The target is a DUF952 domain-containing protein from Streptomyces, or possibly one domain of it: MIFHVVPLDDWLLAPDRPYSPRVLAEGGFIPCTAYESQALAIADTRFREAVGPVMTLMIDEHRLDARLRWEPSPQIYGRINRSAVAGMLEVERDHEGRALALAVWS

The starting binder is a nanobody of 118 residues: QVQLVESGGGLVQPGGSLRLSCVASGFTSRNYLDNWFRQAPGKEREFVAGVLSRGGRTYYADSVKGRFTVSRDDAKNTVYLQMNSLKPEDTGVYYCKRVDVISGKGLWGQGTQVTVSS

Predicted complex (target, then binder):
């Protein structure tokens, strides 16, 4: 299981197509994390100003169509097929946008 | 089978209040985002407020913060929008939308008209 932080609005923008964030177009890969604590830290440092829900994708690496490399953190070289997402965690944020916890969805 | 039905719109004077309801039926997912949007004539639909199914976390457009409250009654499968201190610029058709957050599949309601004028 690997993790990727996304604004929910970005995830929902084109739901009929594989997920293609701006970071893929700009840098050639999608950076992910191996642990939830690392994903929470990214949400706290890079998504404080996000408007609306911030989510952490739970990605089953065995269901990915795109190439995955570990350098040493997981990096996805292509778009994320939505069938690879096994679930989501909500980033709980305070009124200043600080990421406090990840909430499991049922 | 699956439906969203809005109600509660009407004509109200500036400074008045309305409560909109959105009744959901036929949905099997429990991982959803319920949003309210509005559309004035000749303008694009704009986000108003939303609530996530888990944890009840709410989100608001800046133009309605402090005046509108979104809430949910799970027993009735209903989402509410309490609109207070209404202004003429709040006039428009109000739509609810439910989105399954994993698949991204969503459904719009038919809308309910809100008119704020003296």
């Amino acid at each position: 299981m690997i993790f990727h932080v996304v604004p929910l609005d970005d995830w929902l923008l084109a739901p009929d197509r594989p997920y293609s964030p701006r970071v893929l177009a700009e840098g050639g890969f999608i950076p992910c994390t191996a642990y939830e604590s690392q994903a929470l830290a990214i949400a706290d440092t890079r998504f404080r100003e996000a408007v609306g829900p911030v989510m952490t994708l739970m990605i089953d690496e065995h269901r990915l169509d795109a190439r995955l490399r570990w350098e040493p953190s997981p990096q996805i070289y292509g778009r994320i097929n939505r069938s690879a997402v096994a679930g989501m965690l909500e980033v709980e944020r305070d009124h200043e946008g600080r990421a406090l916890a990840l909430a499991v969805w049922s | 089978q699956v439906q969203l039905v809005e109600s509660g719109g009407g004509l109200v004077q500036p400074g008045g209040s309305l409560r909109l309801s959105c009744v959901a039926s036929g949905f099997t997912s429990r991982n959803y985002l319920d949003n309210w949007f509005r559309q004035a004539p000749g303008k694009e639909r704009e986000f108003v407020a939303g609530v996530l199914s888990r944890g009840g976390r709410t989100y608001y457009a800046d133009s309605v913060k402090g005046r509108f409250t979104v809430s949910r009654d799970d027993a009735k499968n209903t989402v509410y929008l309490q609109m207070n201190s209404l202004k003429p610029e709040d006039t428009g058709v109000y739509y609810c939308k439910r989105v399954d957050v994993i698949s991204g599949k969503g459904l719009w309601g038919q809308g309910t008209q809100v008119t704020v004028s003296s």

The site combines the target's helical residues Leu8, Trp11 and Leu12, a loop containing Gly52 and Pro53, and strands carrying Gly87, Met88, Glu90, Trp105 and Ser106. Numbering is sequential along each chain and follows no antibody scheme. All structures here are modeled, so read every effect on binding as a prediction.

At the start, the binder's Asn31 in CDR1 and Leu52 and Arg54 in CDR2 gather around the target's Trp105. Also in CDR2, Arg57 pairs with the target's Glu90, and Tyr59 lies over its Gly52 and Pro53. From CDR3, Val99, Val101 and Ile102 reach the helix and the strand at Gly87 and Met88. Each candidate is made from, and compared with, the best so far, called the working design.

When it comes to Y32T with L52W, predicted binding gets much worse. The binder's Tyr32 only grazes the target's Trp105, but its Leu52 nestles against Pro53, Glu90 and Trp105. The candidate cannot be placed reliably on the target. A bulky indole may not fit where leucine does, although the loss of the tyrosine ring could also be responsible.

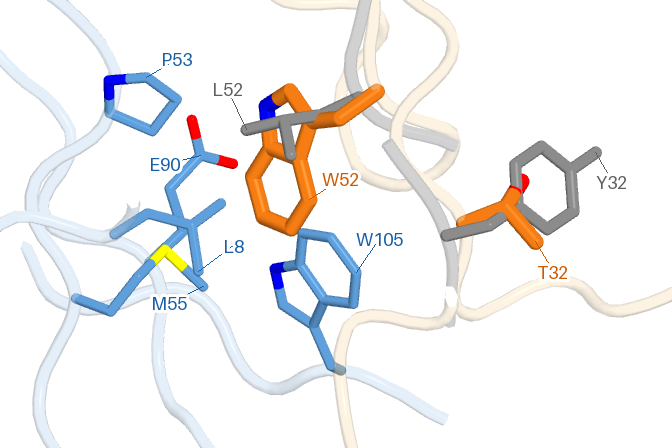
L52W and Y32T, laid onto the earlier pose near the target's Pro53, Glu90 and Trp105, with old side chains gray, new ones orange and target residues blue. The close-ups each come from a single predicted structure, whose polar contacts are dashed; the text goes by what most predictions agree on, which may be fewer bonds.

The R54D variant's predicted affinity seems far lower than the working design's. The binder's Arg54 rests against the target's Trp105, and with aspartate no dependable pose emerges. A long, positive side chain suits the electron-rich face of an indole, so a short, negative one is plausibly a poor substitute.

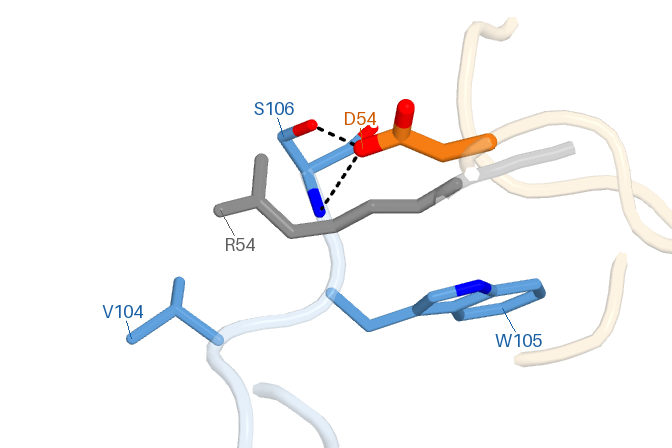
R54D beside the target's Val104, Trp105 and Ser106.

Per the model, N31W with Y59L probably lowers affinity sharply. The binder's small Asn31 touches the target's Trp105, while its Tyr59 covers Gly52 and Pro53. The candidate's placement is uncertain, leaving two possible explanations: crowding beside Trp105, or the loss of a flat ring over the loop.

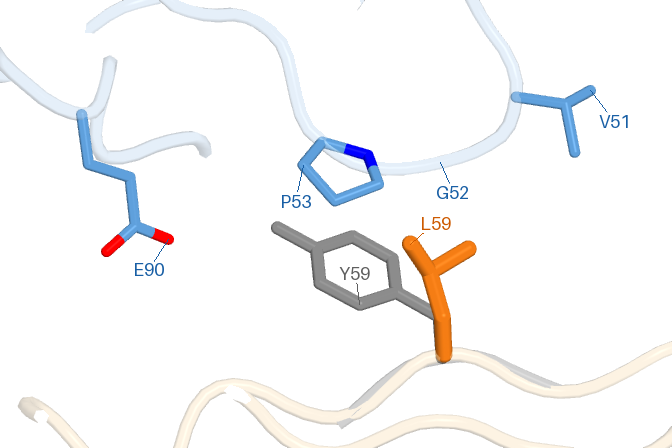
Y59L, laid onto the earlier pose near the target's Gly52, Pro53 and Glu90.

The candidate with S53E and R57I is expected to be less able to bind. The binder's Ser53 just brushes the target's Trp105, whereas its Arg57 makes a salt bridge with Glu90 and a hydrogen bond to the backbone of Arg93. Isoleucine can do neither, and the new glutamate adds negative charge toward an acidic patch. Without a trustworthy pose, both remain suspects.

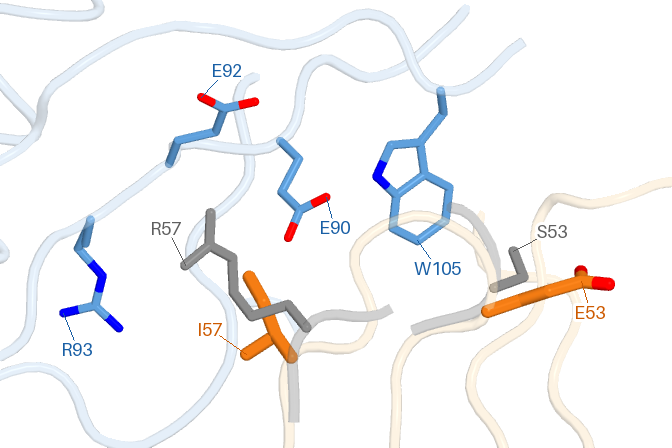
R57I and S53E near the target's Glu90, Arg93 and Trp105.

For I102M, the predicted verdict is a gain. In CDR3, Ile102 lies against the target's Gly87 and makes a backbone hydrogen bond to Trp11. Met102 exchanges these for contact with the target's Met88, while the binder's Arg54 gains a hydrogen bond to the backbone of Trp105. The flexible, unbranched methionine may settle more easily along this strand. This candidate becomes the working design.

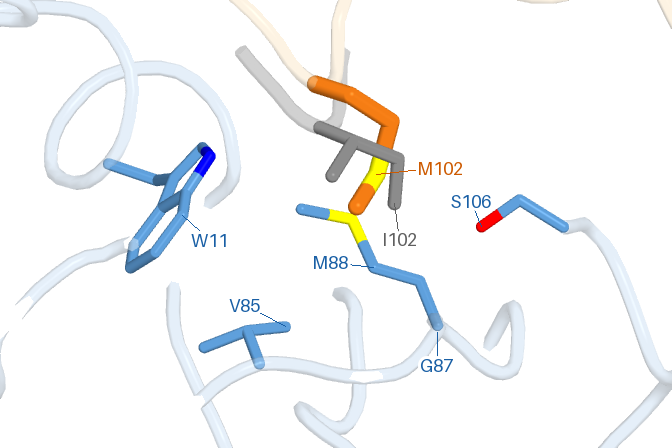
I102M among the target's Trp11, Val85, Gly87 and Met88.

With Y59W and S103T, modeled binding gets worse. In the working design, the binder's Tyr59 both covers the target's Gly52 and Pro53 and hydrogen-bonds to Glu90. Tryptophan keeps the cover but loses that bond. In CDR3, Thr103 skims the target's Pro15 just as serine does. The missing bond might matter, but the pair does not separate the two substitutions.

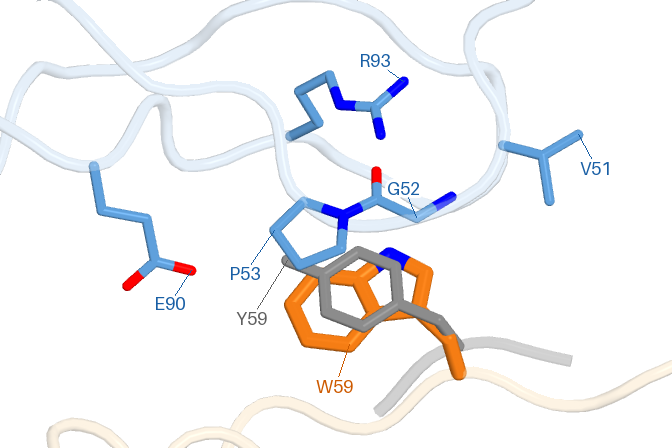
Y59W near the target's Gly52, Pro53 and Glu90.

Seemingly, V99F with G104L has a much lower predicted affinity than the working design. The binder's Val99 sits against the target's Leu12, and its Gly104 lightly touches Leu12 and Pro15. The model finds no convincing arrangement for the candidate. Both substitutions add bulk near the helix, and replacing glycine also restricts the backbone, so CDR3 may no longer fit.

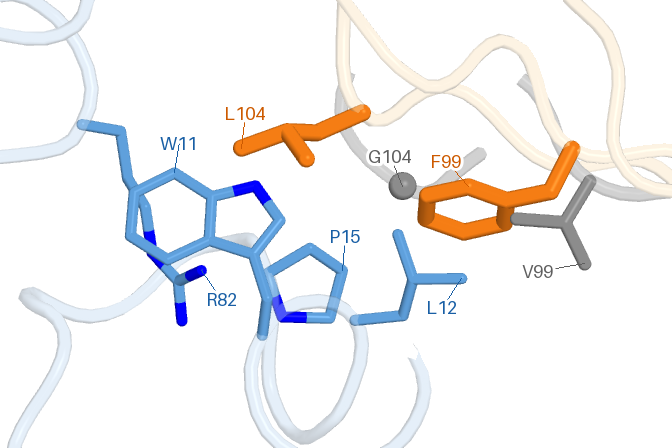
G104L and V99F near the target's Trp11, Leu12 and Pro15.

According to the model, L33V with Y59W probably boosts affinity. In CDR1, Val33 retains leucine's faint contact with the target's Leu8 and Leu12 but no longer reaches Pro53. The binder's Trp59 again covers Gly52 and Pro53 without bonding to Glu90, so that bond appears dispensable. The earlier result for Y59W may reflect its S103T partner, or a need for valine at 33. Both substitutions join the working design.

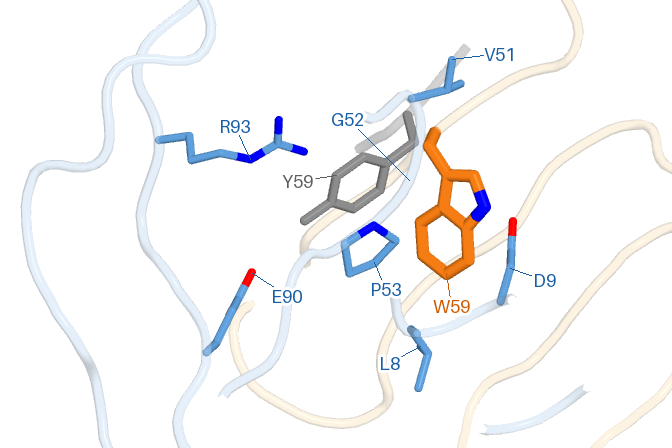
Y59W with the target's Leu8, Gly52, Pro53 and Glu90.

R54P with R57G is predicted to leave the binder far less able to bind. By now its Arg54 hydrogen-bonds with the target's Trp105, including through the backbone. Proline touches Trp105 and Ser106 but loses those bonds, as might be expected of a residue with no backbone NH. The binder's Arg57 now leans on Glu90, close to the like-charged Arg93, and glycine leaves almost none of that contact. Either loss could contribute.

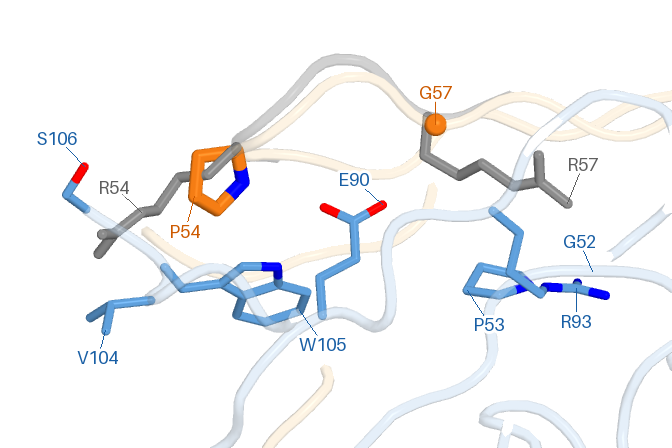
R54P and R57G near the target's Glu90, Arg93, Trp105 and Ser106.

On W59Y alone, the computed verdict is a large loss. Both rings lie over the target's Gly52 and Pro53, so the contacts do not explain the difference, though the broader indole may cover the loop better. This reversal isolates position 59: with Val33 present, the model strongly prefers tryptophan.

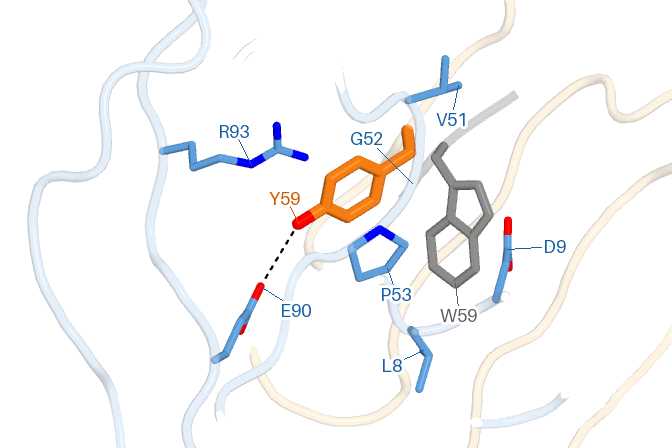
W59Y over the target's Val51, Gly52 and Pro53.

As for V99A with S103R, predicted binding gets worse. Alanine lacks the binder's Val99 contact with the target's Leu12, and Arg103 only skims Pro15 and Arg82. The binder's Met102 picks up a contact with Ser106. Lost hydrophobic packing is a reasonable explanation, but so is bringing two arginines together.

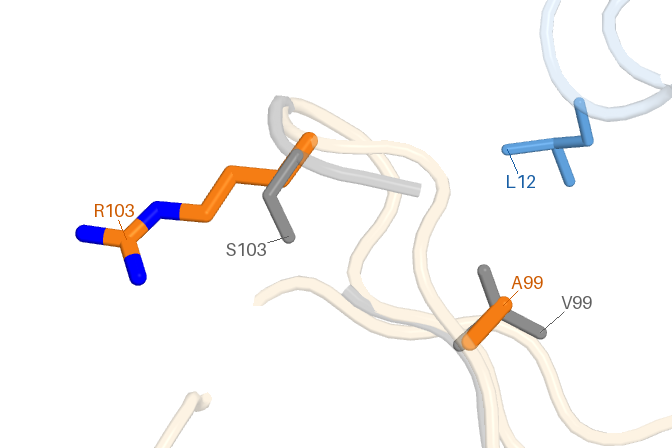
S103R and V99A, shown with the target's Leu12.

The variant with R54N and W59Y appears to have far lower affinity in the model. The binder's Asn54 still touches the target's Trp105 but lacks arginine's hydrogen bonds to it. Tyr59 covers the loop and recovers its bond to Glu90, without rescuing the candidate. Since W59Y alone already brings a large predicted loss, the cost of asparagine is unclear.

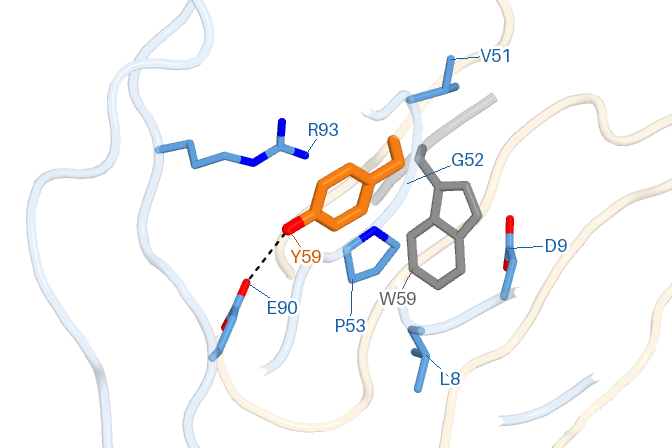
W59Y beside the target's Gly52, Pro53 and Glu90.

Per the model, R57G with S103Y probably lowers affinity a great deal. The binder's Gly57 replaces side-chain contact with a backbone hydrogen bond to the target's Glu90, and Tyr103 hardly reaches Pro15. Elsewhere in CDR2, Ser53 gains a backbone bond to the target's Trp105, while Arg54 loses both its own backbone bond and its packing there. Glycine may let the loop shift, though it is not tested alone.

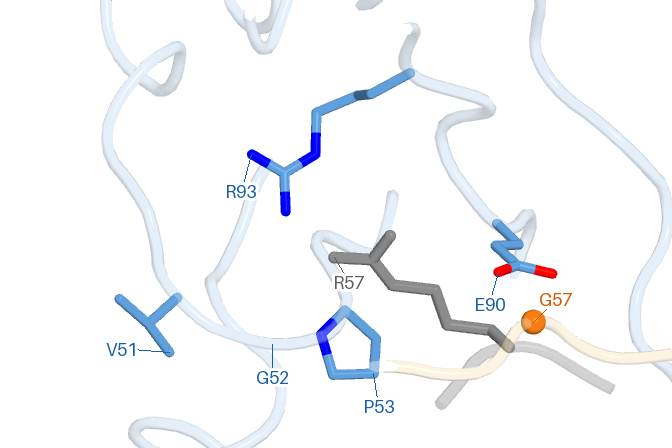
R57G near the target's Pro53, Glu90 and Arg93.

R54K with R57L is expected to leave the binder better able to bind. Lys54 preserves arginine's packing and hydrogen bonds at the target's Trp105, consistent with a preference for a long, positive side chain. Leu57 gives up contact with Glu90, rests against the target's Pro53 and removes a positive charge near Arg93. Added hydrophobic contact and relieved repulsion could explain the result, but the substitutions share the credit. Both enter the working design.

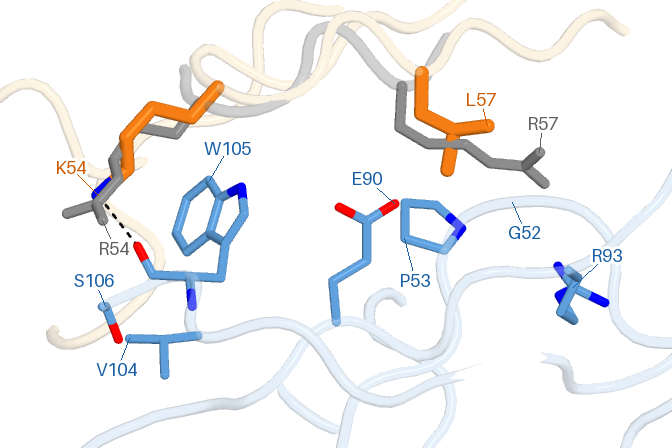
R54K and R57L near the target's Pro53, Glu90, Arg93 and Trp105.

For S53L with W59Y, the predicted verdict is a large loss. The binder's Leu53 makes no lasting contact, where serine brushes the target's Trp105, and its Met102 loses a contact with Val85. Tyr59 still lies over the target's Gly52 and Pro53. The return to tyrosine could account for the result, so little can be concluded about leucine.

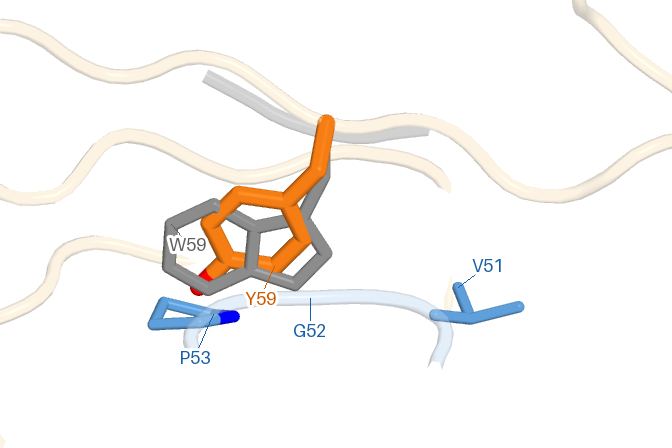
W59Y against the target's Val51, Gly52 and Pro53.

When it comes to N31I, modeled binding gets much worse. In the working design, the binder's Asn31 touches the target's Trp105 and Ser106, and isoleucine leaves the complex without a reliable pose. Together with the earlier tryptophan candidate, this suggests that the spot suits a compact, polar side chain better than a hydrophobic one.

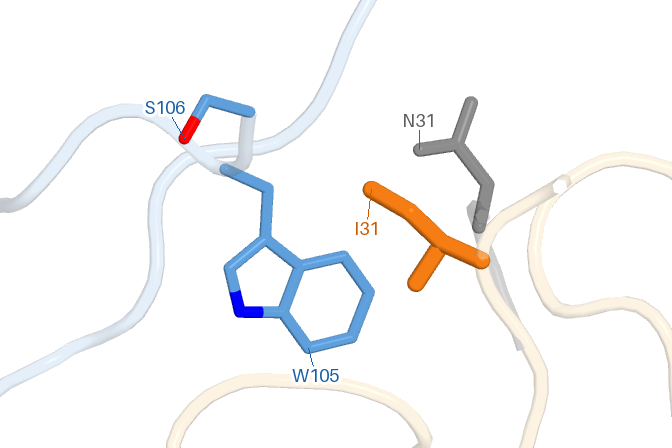
N31I beside the target's Trp105 and Ser106.

The V99P variant's computed affinity seems lower than the working design's. Proline keeps the contact with the target's Leu12, and the binder's Val33, Trp59 and Met102 gain interactions with Leu12, Asp9 and Trp11, respectively. However, its Lys54 loses the hydrogen bonds to Trp105, and Val101 leaves Leu8. A stiffer CDR3 may shift the binder toward the helix at the expense of its hold on Trp105.

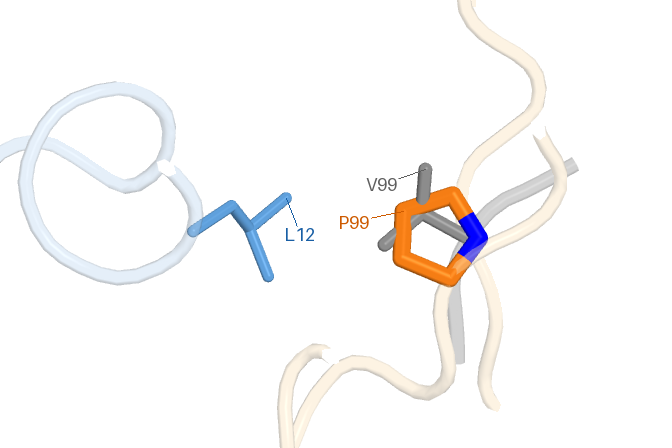
V99P against the target's Leu12.

In the model, L57E with S103R probably lowers affinity. The binder's Glu57 still touches the target's Pro53 but brings negative charge close to Glu90, while Arg103 again grazes Pro15 and Arg82. New contacts from the binder's Val33 to Leu12 and from Trp59 to Leu8 and Asp9 do not compensate. Repulsion at either substituted position is plausible.

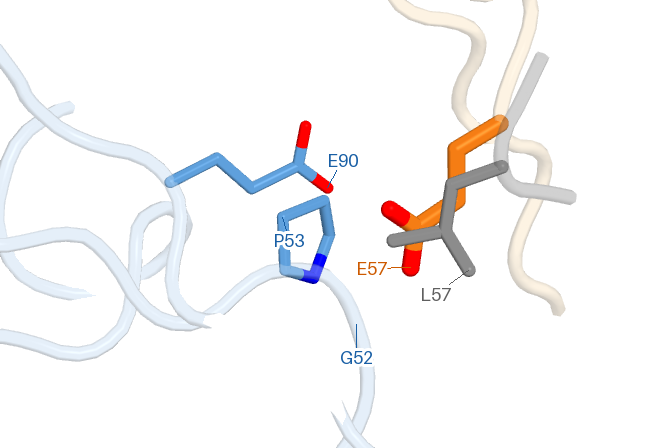
L57E near the target's Gly52, Pro53 and Glu90.

The best design overall carries L33V, R54K, R57L, Y59W and I102M. It has a confidently modeled interface and is predicted to bind far better than the start: QVQLVESGGGLVQPGGSLRLSCVASGFTSRNYVDNWFRQAPGKEREFVAGVLSKGGLTWYADSVKGRFTVSRDDAKNTVYLQMNSLKPEDTGVYYCKRVDVMSGKGLWGQGTQVTVSS

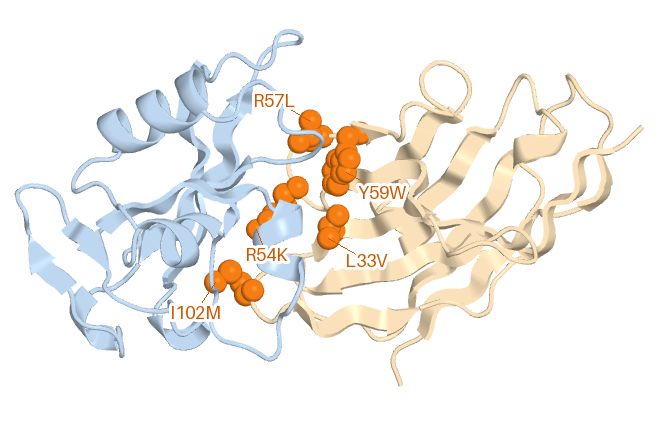
The final complex, with the target pale blue, the binder pale orange and side chains that differ from the start as orange spheres.

The predictions favor a binder that holds the target in three places. Around the target's Trp105, they favor a compact, polar Asn31, the existing Leu52, and a long, positive residue at 54, lysine or arginine, with its hydrogen bonds intact. Over the target's Gly52 and Pro53, they favor the broad ring of Trp59, at least alongside Val33, and the uncharged Leu57, tested only together with Lys54. The starting salt bridge to Glu90 need not be kept. Along the target's helix and neighboring strand, they favor modest hydrophobic side chains: Val99 against Leu12, Val101 against Leu8, Met88 and Trp105 with a backbone bond to Trp11, and a flexible Met102 against Val85 and Met88.

The clearest things to avoid, each predicted to hurt on its own, are isoleucine at the binder's position 31, aspartate at 54, a return to tyrosine at 59 alongside Val33, and proline at 99. On weaker evidence from paired substitutions, the predictions also discourage extra bulk at 52, 99 or 104, alanine at 99, glycine or glutamate at 57, and replacing Ser53 or Ser103.